# Redesigning a nanobody against ribosomal protein uL29

The target was large ribosomal subunit protein uL29 from Ignavibacteria.

Target sequence: MKMKEIKELTTEELKTALVENYEALTNLKFRNALKQEANPASIRNTRKTIARLLTVQKEREIKTQNN

Starting nanobody, numbered sequentially along the chain: QVQLQESGGGLVQPGGSLRLSCAASGSVSSIIMMGWYRQAPGKQREQVATIGGYDIIKYADSVKGRFTISRDNAKNTVYLQMNSLKPEDTAVYYCNADLILSPGRSLESWGQGTQVTVSS

Nothing was measured in a lab: every structure was predicted, and every effect was judged from a computed score for the interface.

## 1. G52A, Y54F, G104E

We begin with G52A and Y54F in CDR2 and G104E in CDR3, which left predicted affinity about level. A52 packed against target Y22, which glycine had only grazed. F54 kept tyrosine's contacts with target K15, L18, V19 and Y22 but, lacking the hydroxyl, lost the hydrogen bond to Q57. E104 gained a salt bridge to target K48. Gains and losses may have cancelled, and the starting design remained the parent.

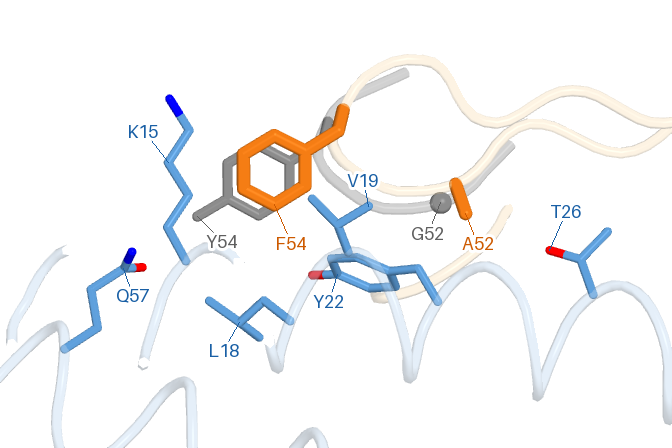
Y54F and G52A near target L18, Y22 and Q57, with old side chains gray, new ones orange and target residues blue. Dashes in these pictures mark polar contacts in a single prediction; the text goes by what most predictions agree on, which may be fewer bonds.

## 2. I32D, Y54V, I56F

With I32D in CDR1 and Y54V and I56F in CDR2, predicted affinity fell. Binder position 32 traded nonpolar packing on target I50 for contact and a hydrogen bond with Y22. The smaller V54 no longer reached target V19 or Q57, and F56 also lost V19. Binder K58 swapped its hydrogen bond to target N27 for a salt bridge to E23. Uncovering hydrophobic surface may have outweighed the new polar contacts.

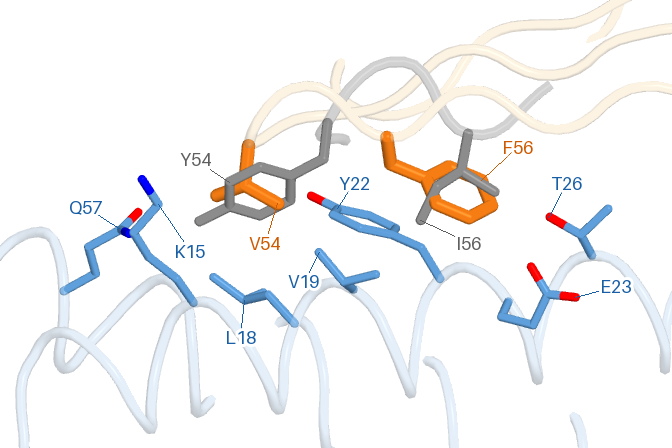
Y54V and I56F beside target V19, Y22, E23 and Q57.

## 3. G53N, Y54L, S106T

G53N and Y54L in CDR2, plus S106T in CDR3, were expected to hurt. In the parent, G53 and S106 only brushed target Y22 and R47, respectively. Leucine could not supply Y54's hydrogen bond to target Q57, a possible cost, but the mutant had no reliable pose in which to check.

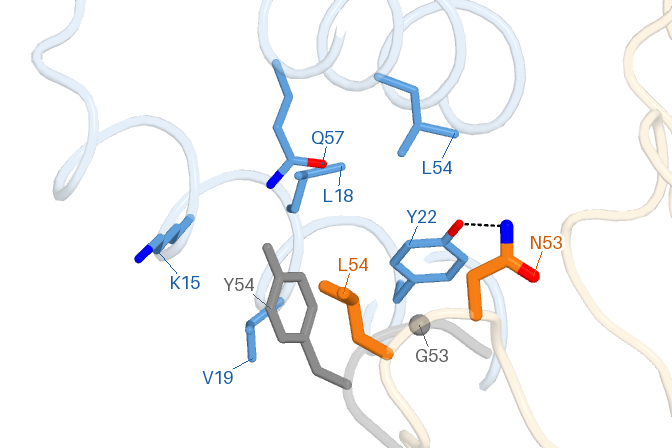
Y54L and G53N with target L18, Y22 and Q57.

## 4. S30A, K58F, D98W, I100V

Next came S30A in CDR1, K58F in CDR2, and D98W and I100V in CDR3. Predicted affinity dropped sharply, and the binding pose became uncertain. Binder D98 had formed salt bridges with target K29 and R47, which neutral tryptophan cannot do. Phenylalanine likewise could not keep binder K58's hydrogen bond to target N27. Either loss might have contributed.

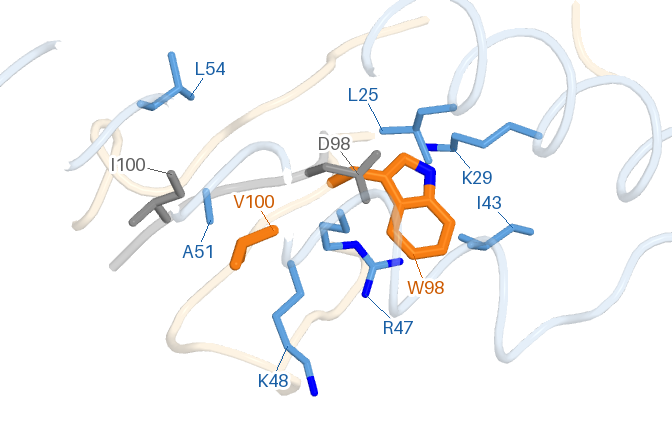
D98W and I100V laid onto the parent's pose, near target K29, R47 and A51.

## 5. G53V, I56R, K58R, Y59N

A mutant confined to CDR2, with G53V, I56R, K58R and Y59N, was inferior by the score. Binder I56 had rested on target V19, Y22 and E23. Arginine might pair with the glutamate, but its charged tip is a poor match for the other two. With no trustworthy pose, that remained a guess.

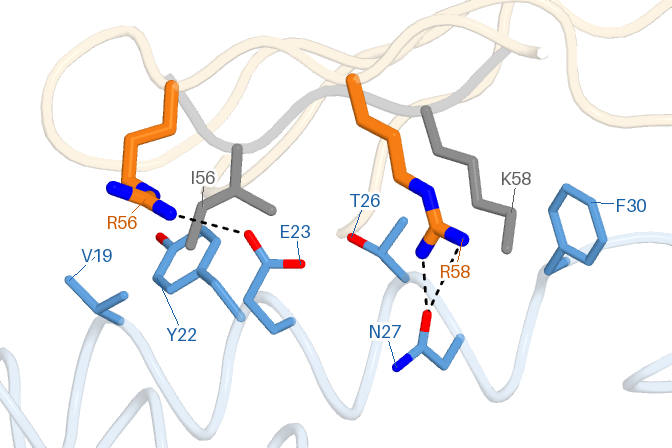
I56R and K58R alongside target V19, Y22, E23 and F30.

## 6. S30L, T50H, Y54V

Predicted affinity declined with S30L in CDR1 and T50H and Y54V in CDR2. Binder S30 had sat at the fringe near target L54, and binder T50 near target T26 and F30. Larger side chains may have crowded these spots while valine covered less than Y54 had, though the model could not place the mutant confidently.

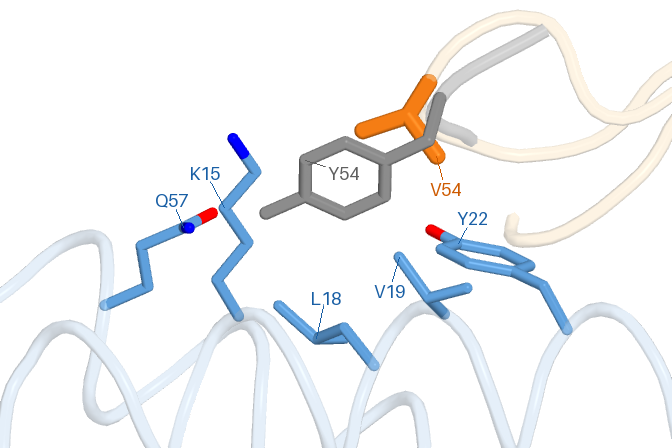
Y54V laid onto the parent's pose, facing target L18, V19 and Y22.

## 7. G53V, D98W, I100W

G53V in CDR2, together with D98W and I100W in CDR3, was expected to hurt badly. No dependable pose emerged. Once again the aspartate between target K29 and R47 was gone, and a second bulky ring replaced the isoleucine that had fitted against target A51 and L54. Lost charge pairing and crowding were both plausible causes.

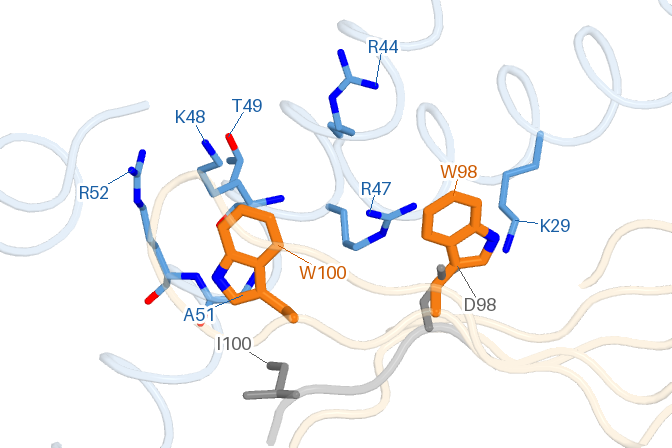
D98W and I100W laid onto the parent's pose, among target K29, R47, K48 and A51.

## 8. M33Q, G53A, Y54G, G104S

The combination of M33Q in CDR1, G53A and Y54G in CDR2, and G104S in CDR3 was far inferior by the score. Binder M33 had packed on target L25 and T26, and glutamine is more polar. Glycine at 54 left no side chain for either the patch around target V19 or the bond to Q57. The pose was unresolved, so these costs could only be inferred.

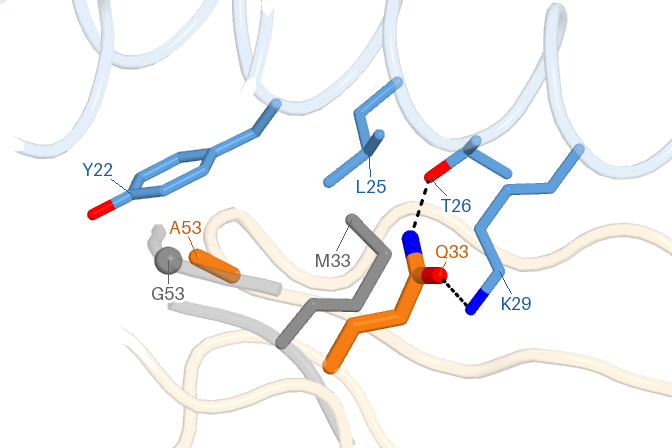
M33Q and G53A near target Y22, L25 and T26.

## 9. M33I, G53A, Y54G, E108D

Here G53A and Y54G returned with M33I in CDR1 and E108D in CDR3, and predicted affinity fell steeply. Isoleucine kept position 33 hydrophobic, and aspartate kept the charge with which E108 had paired with target K29. Two large losses now shared the same CDR2 replacements, casting suspicion on that pair, although neither mutant gave a credible pose.

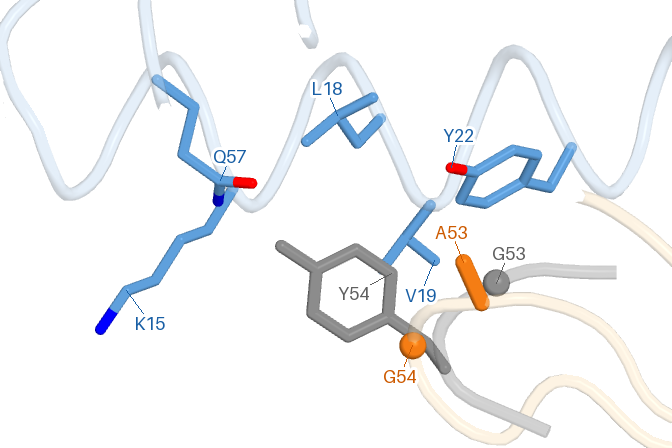
Y54G and G53A opposite target L18, V19, Y22 and Q57.

## 10. T50S, G53A, I100L

T50S and G53A in CDR2, with I100L in CDR3, lowered predicted affinity. All were modest chemical changes. Binder T50 and G53 had hardly met the target, while leucine moved the branch point of a side chain resting on target A51 and L54. The mutant's placement was uncertain, and the old contacts offered no clear explanation.

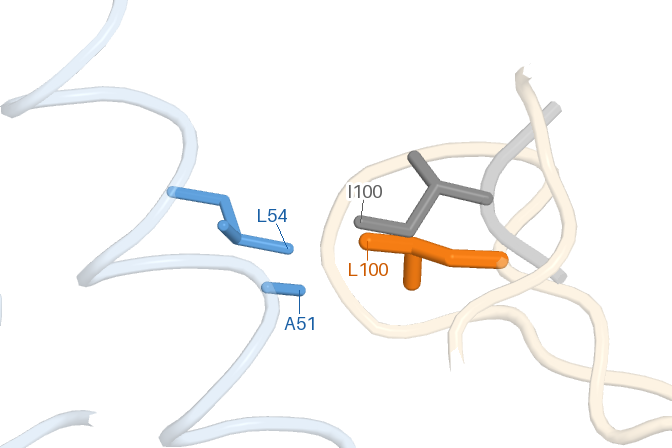
I100L next to target A51 and L54.

## 11. I32N, T50S, Y54I, S106T

A large fall in predicted affinity followed I32N in CDR1, T50S and Y54I in CDR2, and S106T in CDR3. Asparagine put a polar amide where isoleucine had met target I50, and I54 had no hydroxyl to offer target Q57. Both changes may have weakened the fit, but no firm pose was available to confirm it.

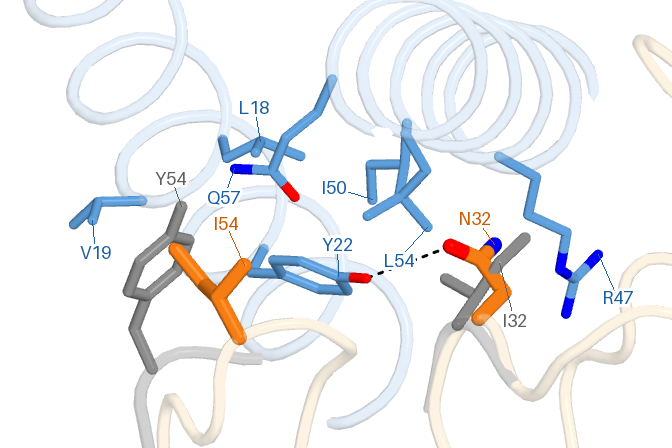
Y54I and I32N with target Y22, I50 and Q57.

## 12. I32R, G52A, I56Y, D98S

The mutant carrying I32R in CDR1, G52A and I56Y in CDR2, and D98S in CDR3 scored far below the parent. Its pose was doubtful. Serine is small, so bulk at 98 could not be blamed this time, and the missing negative charge looked a likelier problem. Arginine at 32 also brought positive charge toward the neighborhood of target R47.

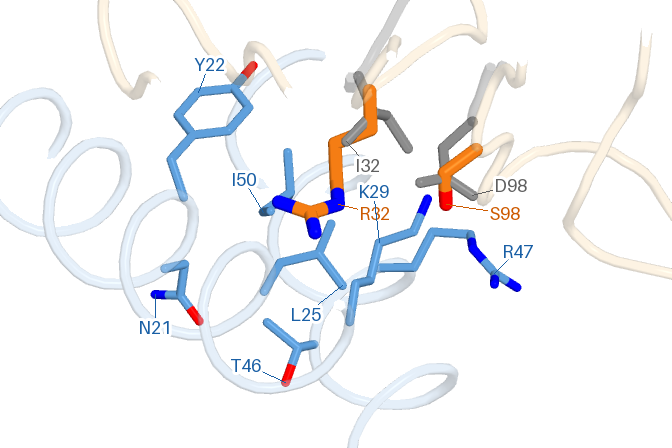
I32R and D98S laid onto the parent's pose, near target K29, R47 and I50.

## 13. S29A, I32V, Y54N, D98K

S29A and I32V in CDR1, Y54N in CDR2 and D98K in CDR3 were expected to hurt severely. Lysine reversed the charge facing target K29 and R47, presumably turning attraction into repulsion, though the pose could not be trusted. Every mutant that replaced D98 had now lost heavily, always with other replacements alongside.

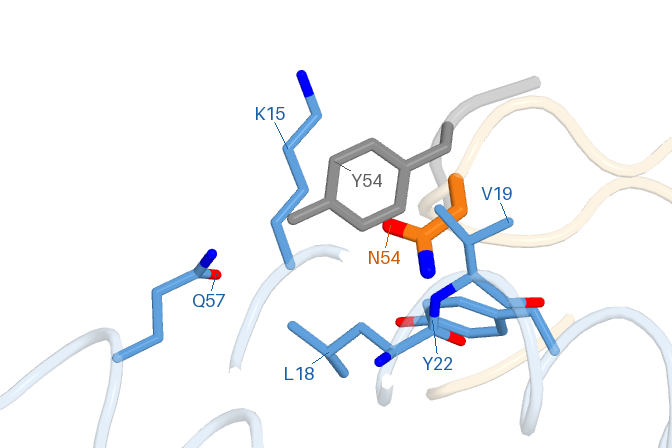
Y54N laid onto the parent's pose, beside target L18, Y22 and Q57.

## 14. I31G, Y54D, K58F

With I31G in CDR1 and Y54D and K58F in CDR2, the design was inferior by the score. Aspartate placed a charge where tyrosine had covered target L18 and V19, and phenylalanine could not hydrogen-bond to target N27 as lysine had. These were possible mismatches only, since no convincing pose was found. The starting design was still the parent.

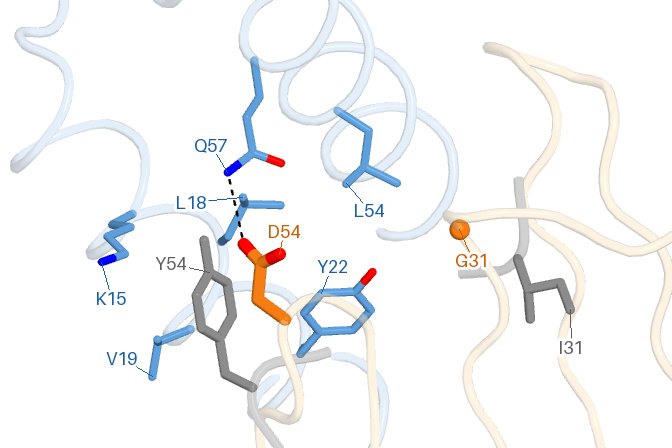
Y54D and I31G near target K15, L18, V19 and Y22.

## 15. K58Q, L107G, E108D

With K58Q in CDR2 and L107G and E108D in CDR3, predicted affinity rose, and this mutant became the parent.

The pose shifted. Binder K58 had contacted target T26, N27 and F30, whereas Q58 packed on E23 and hydrogen-bonded to T26 and the backbone of Y22. L107 had made no lasting contact, but the backbone of G107 hydrogen-bonded to target R47, perhaps helped by glycine's flexibility. The salt bridge from binder position 108 moved from target K29 to R47.

In the framework, binder Y37 gained a hydrogen bond to target K29, and binder Q47 let go of target F30. The benefit may have come from this rearrangement as a whole.

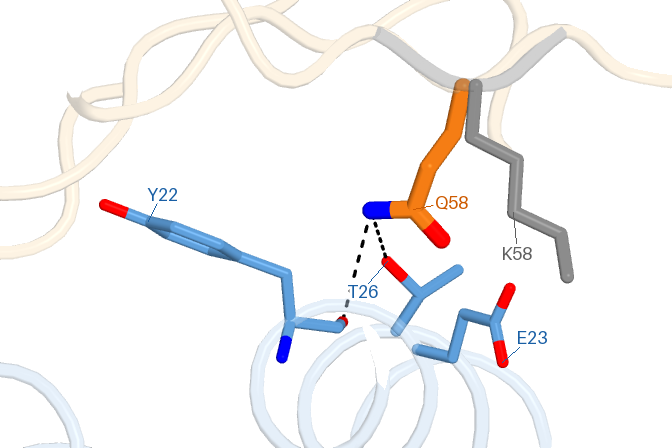
K58Q with target Y22, E23 and T26, the old binder laid onto the new pose.

## 16. G53L, I100Q, G107D

On the new parent, G53L in CDR2 and I100Q and G107D in CDR3 sent predicted affinity sharply down. L53 reached target L54, but the backbone hydrogen bond from G53 to target Y22 disappeared. Binder I100 had packed against target R47, K48 and A51, and glutamine kept only A51. Despite its complementary charge, D107 scarcely met target R47 and lost glycine's backbone bond to it. A looser hold around R47 was a plausible cause, and the parent was kept.

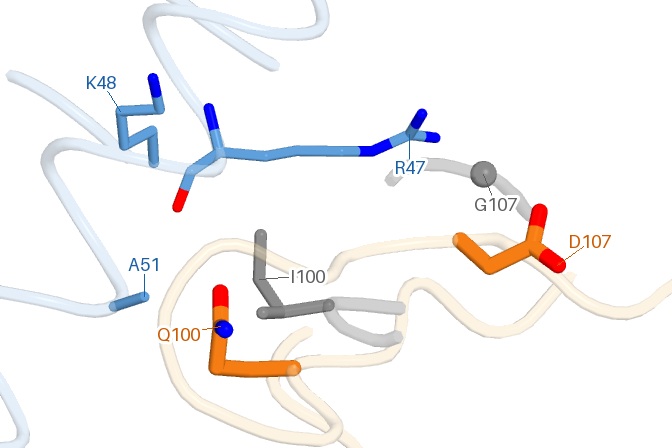
I100Q and G107D facing target R47, K48 and A51.

## 17. M33R, G53P, Y54S, S106D

M33R in CDR1, G53P and Y54S in CDR2, and S106D in CDR3 were expected to help, and all were carried forward.

R33 preserved methionine's packing on target Y22 and L25 and added hydrogen bonds to T26 and the Y22 backbone, despite lying near the like charge of K29. P53 exchanged glycine's backbone bond to target Y22 for packing on target L54. Serine at 54 gave up tyrosine's packing on target L18, L54, Q57 and E61, and its hydrogen bond to E61, but formed one to Q57. The ring was therefore dispensable in this setting, perhaps because proline now covered target L54.

Binder S106 had hydrogen-bonded to target R47, while D106 formed salt bridges with both R44 and R47. Binder D108 also gained one to target K29, as binder Y37 lost its bond there. Better charge matching probably contributed, though no replacement was tested alone.

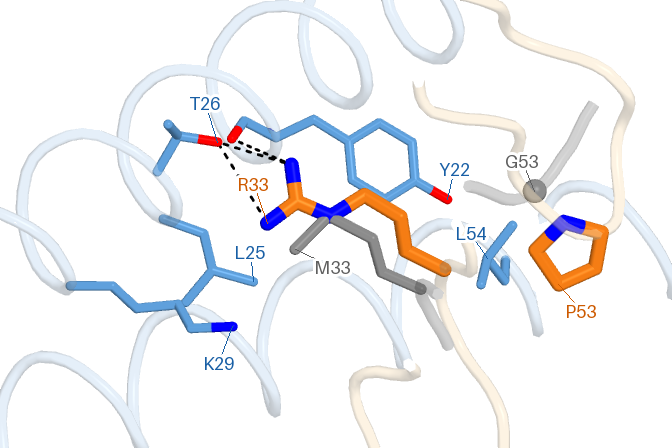
M33R and G53P against target Y22, L25, T26 and L54.

## What the predictions favor

The best design was mutant 17, which retained K58Q, L107G and E108D from mutant 15. It was far superior to the start by the score, with a moderately confident predicted interface.

Final sequence: QVQLQESGGGLVQPGGSLRLSCAASGSVSSIIRMGWYRQAPGKQREQVATIGPSDIIQYADSVKGRFTISRDNAKNTVYLQMNSLKPEDTAVYYCNADLILSPGRDGDSWGQGTQVTVSS

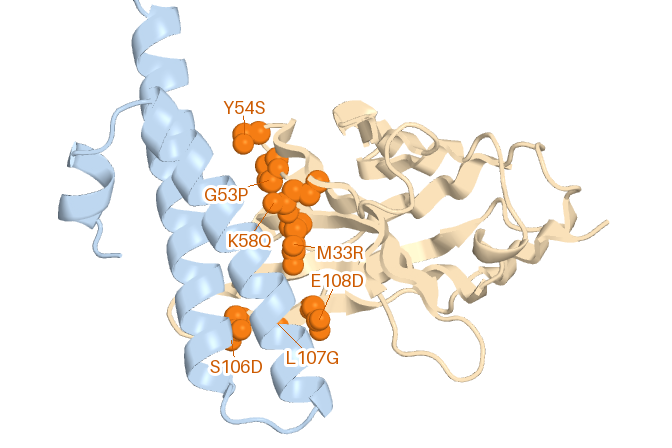
The whole final complex, target pale blue and binder pale orange, with side chains that differ from the start as orange spheres.

Above all, the predictions favored acidic CDR3 side chains facing the target's basic helical surface: D98 and D108 against K29 and R47, and D106 against R44 and R47. Placement mattered, since aspartate at 107 formed no salt bridge, while glycine there bonded through its backbone.

They also favored branched hydrophobic residues around that cluster. Binder I32 covered target I50, A51 and L54, binder I56 covered L18, V19 and Y22, and binder I100 lay on R47, K48 and A51. Binder P53 added compact packing on target L54.

Polar side chains completed the modelled interface, with binder R33 bonding to target Y22 and T26, S54 to Q57, Q58 to the V19 backbone, and N96 to K29.

The changes to avoid were removing the charge at binder position 98 and replacing the isoleucines at 32, 56 or 100, even conservatively. Each appeared only in mutants with lower predicted affinity. Because replacements always came in groups, these preferences are best supported in combination.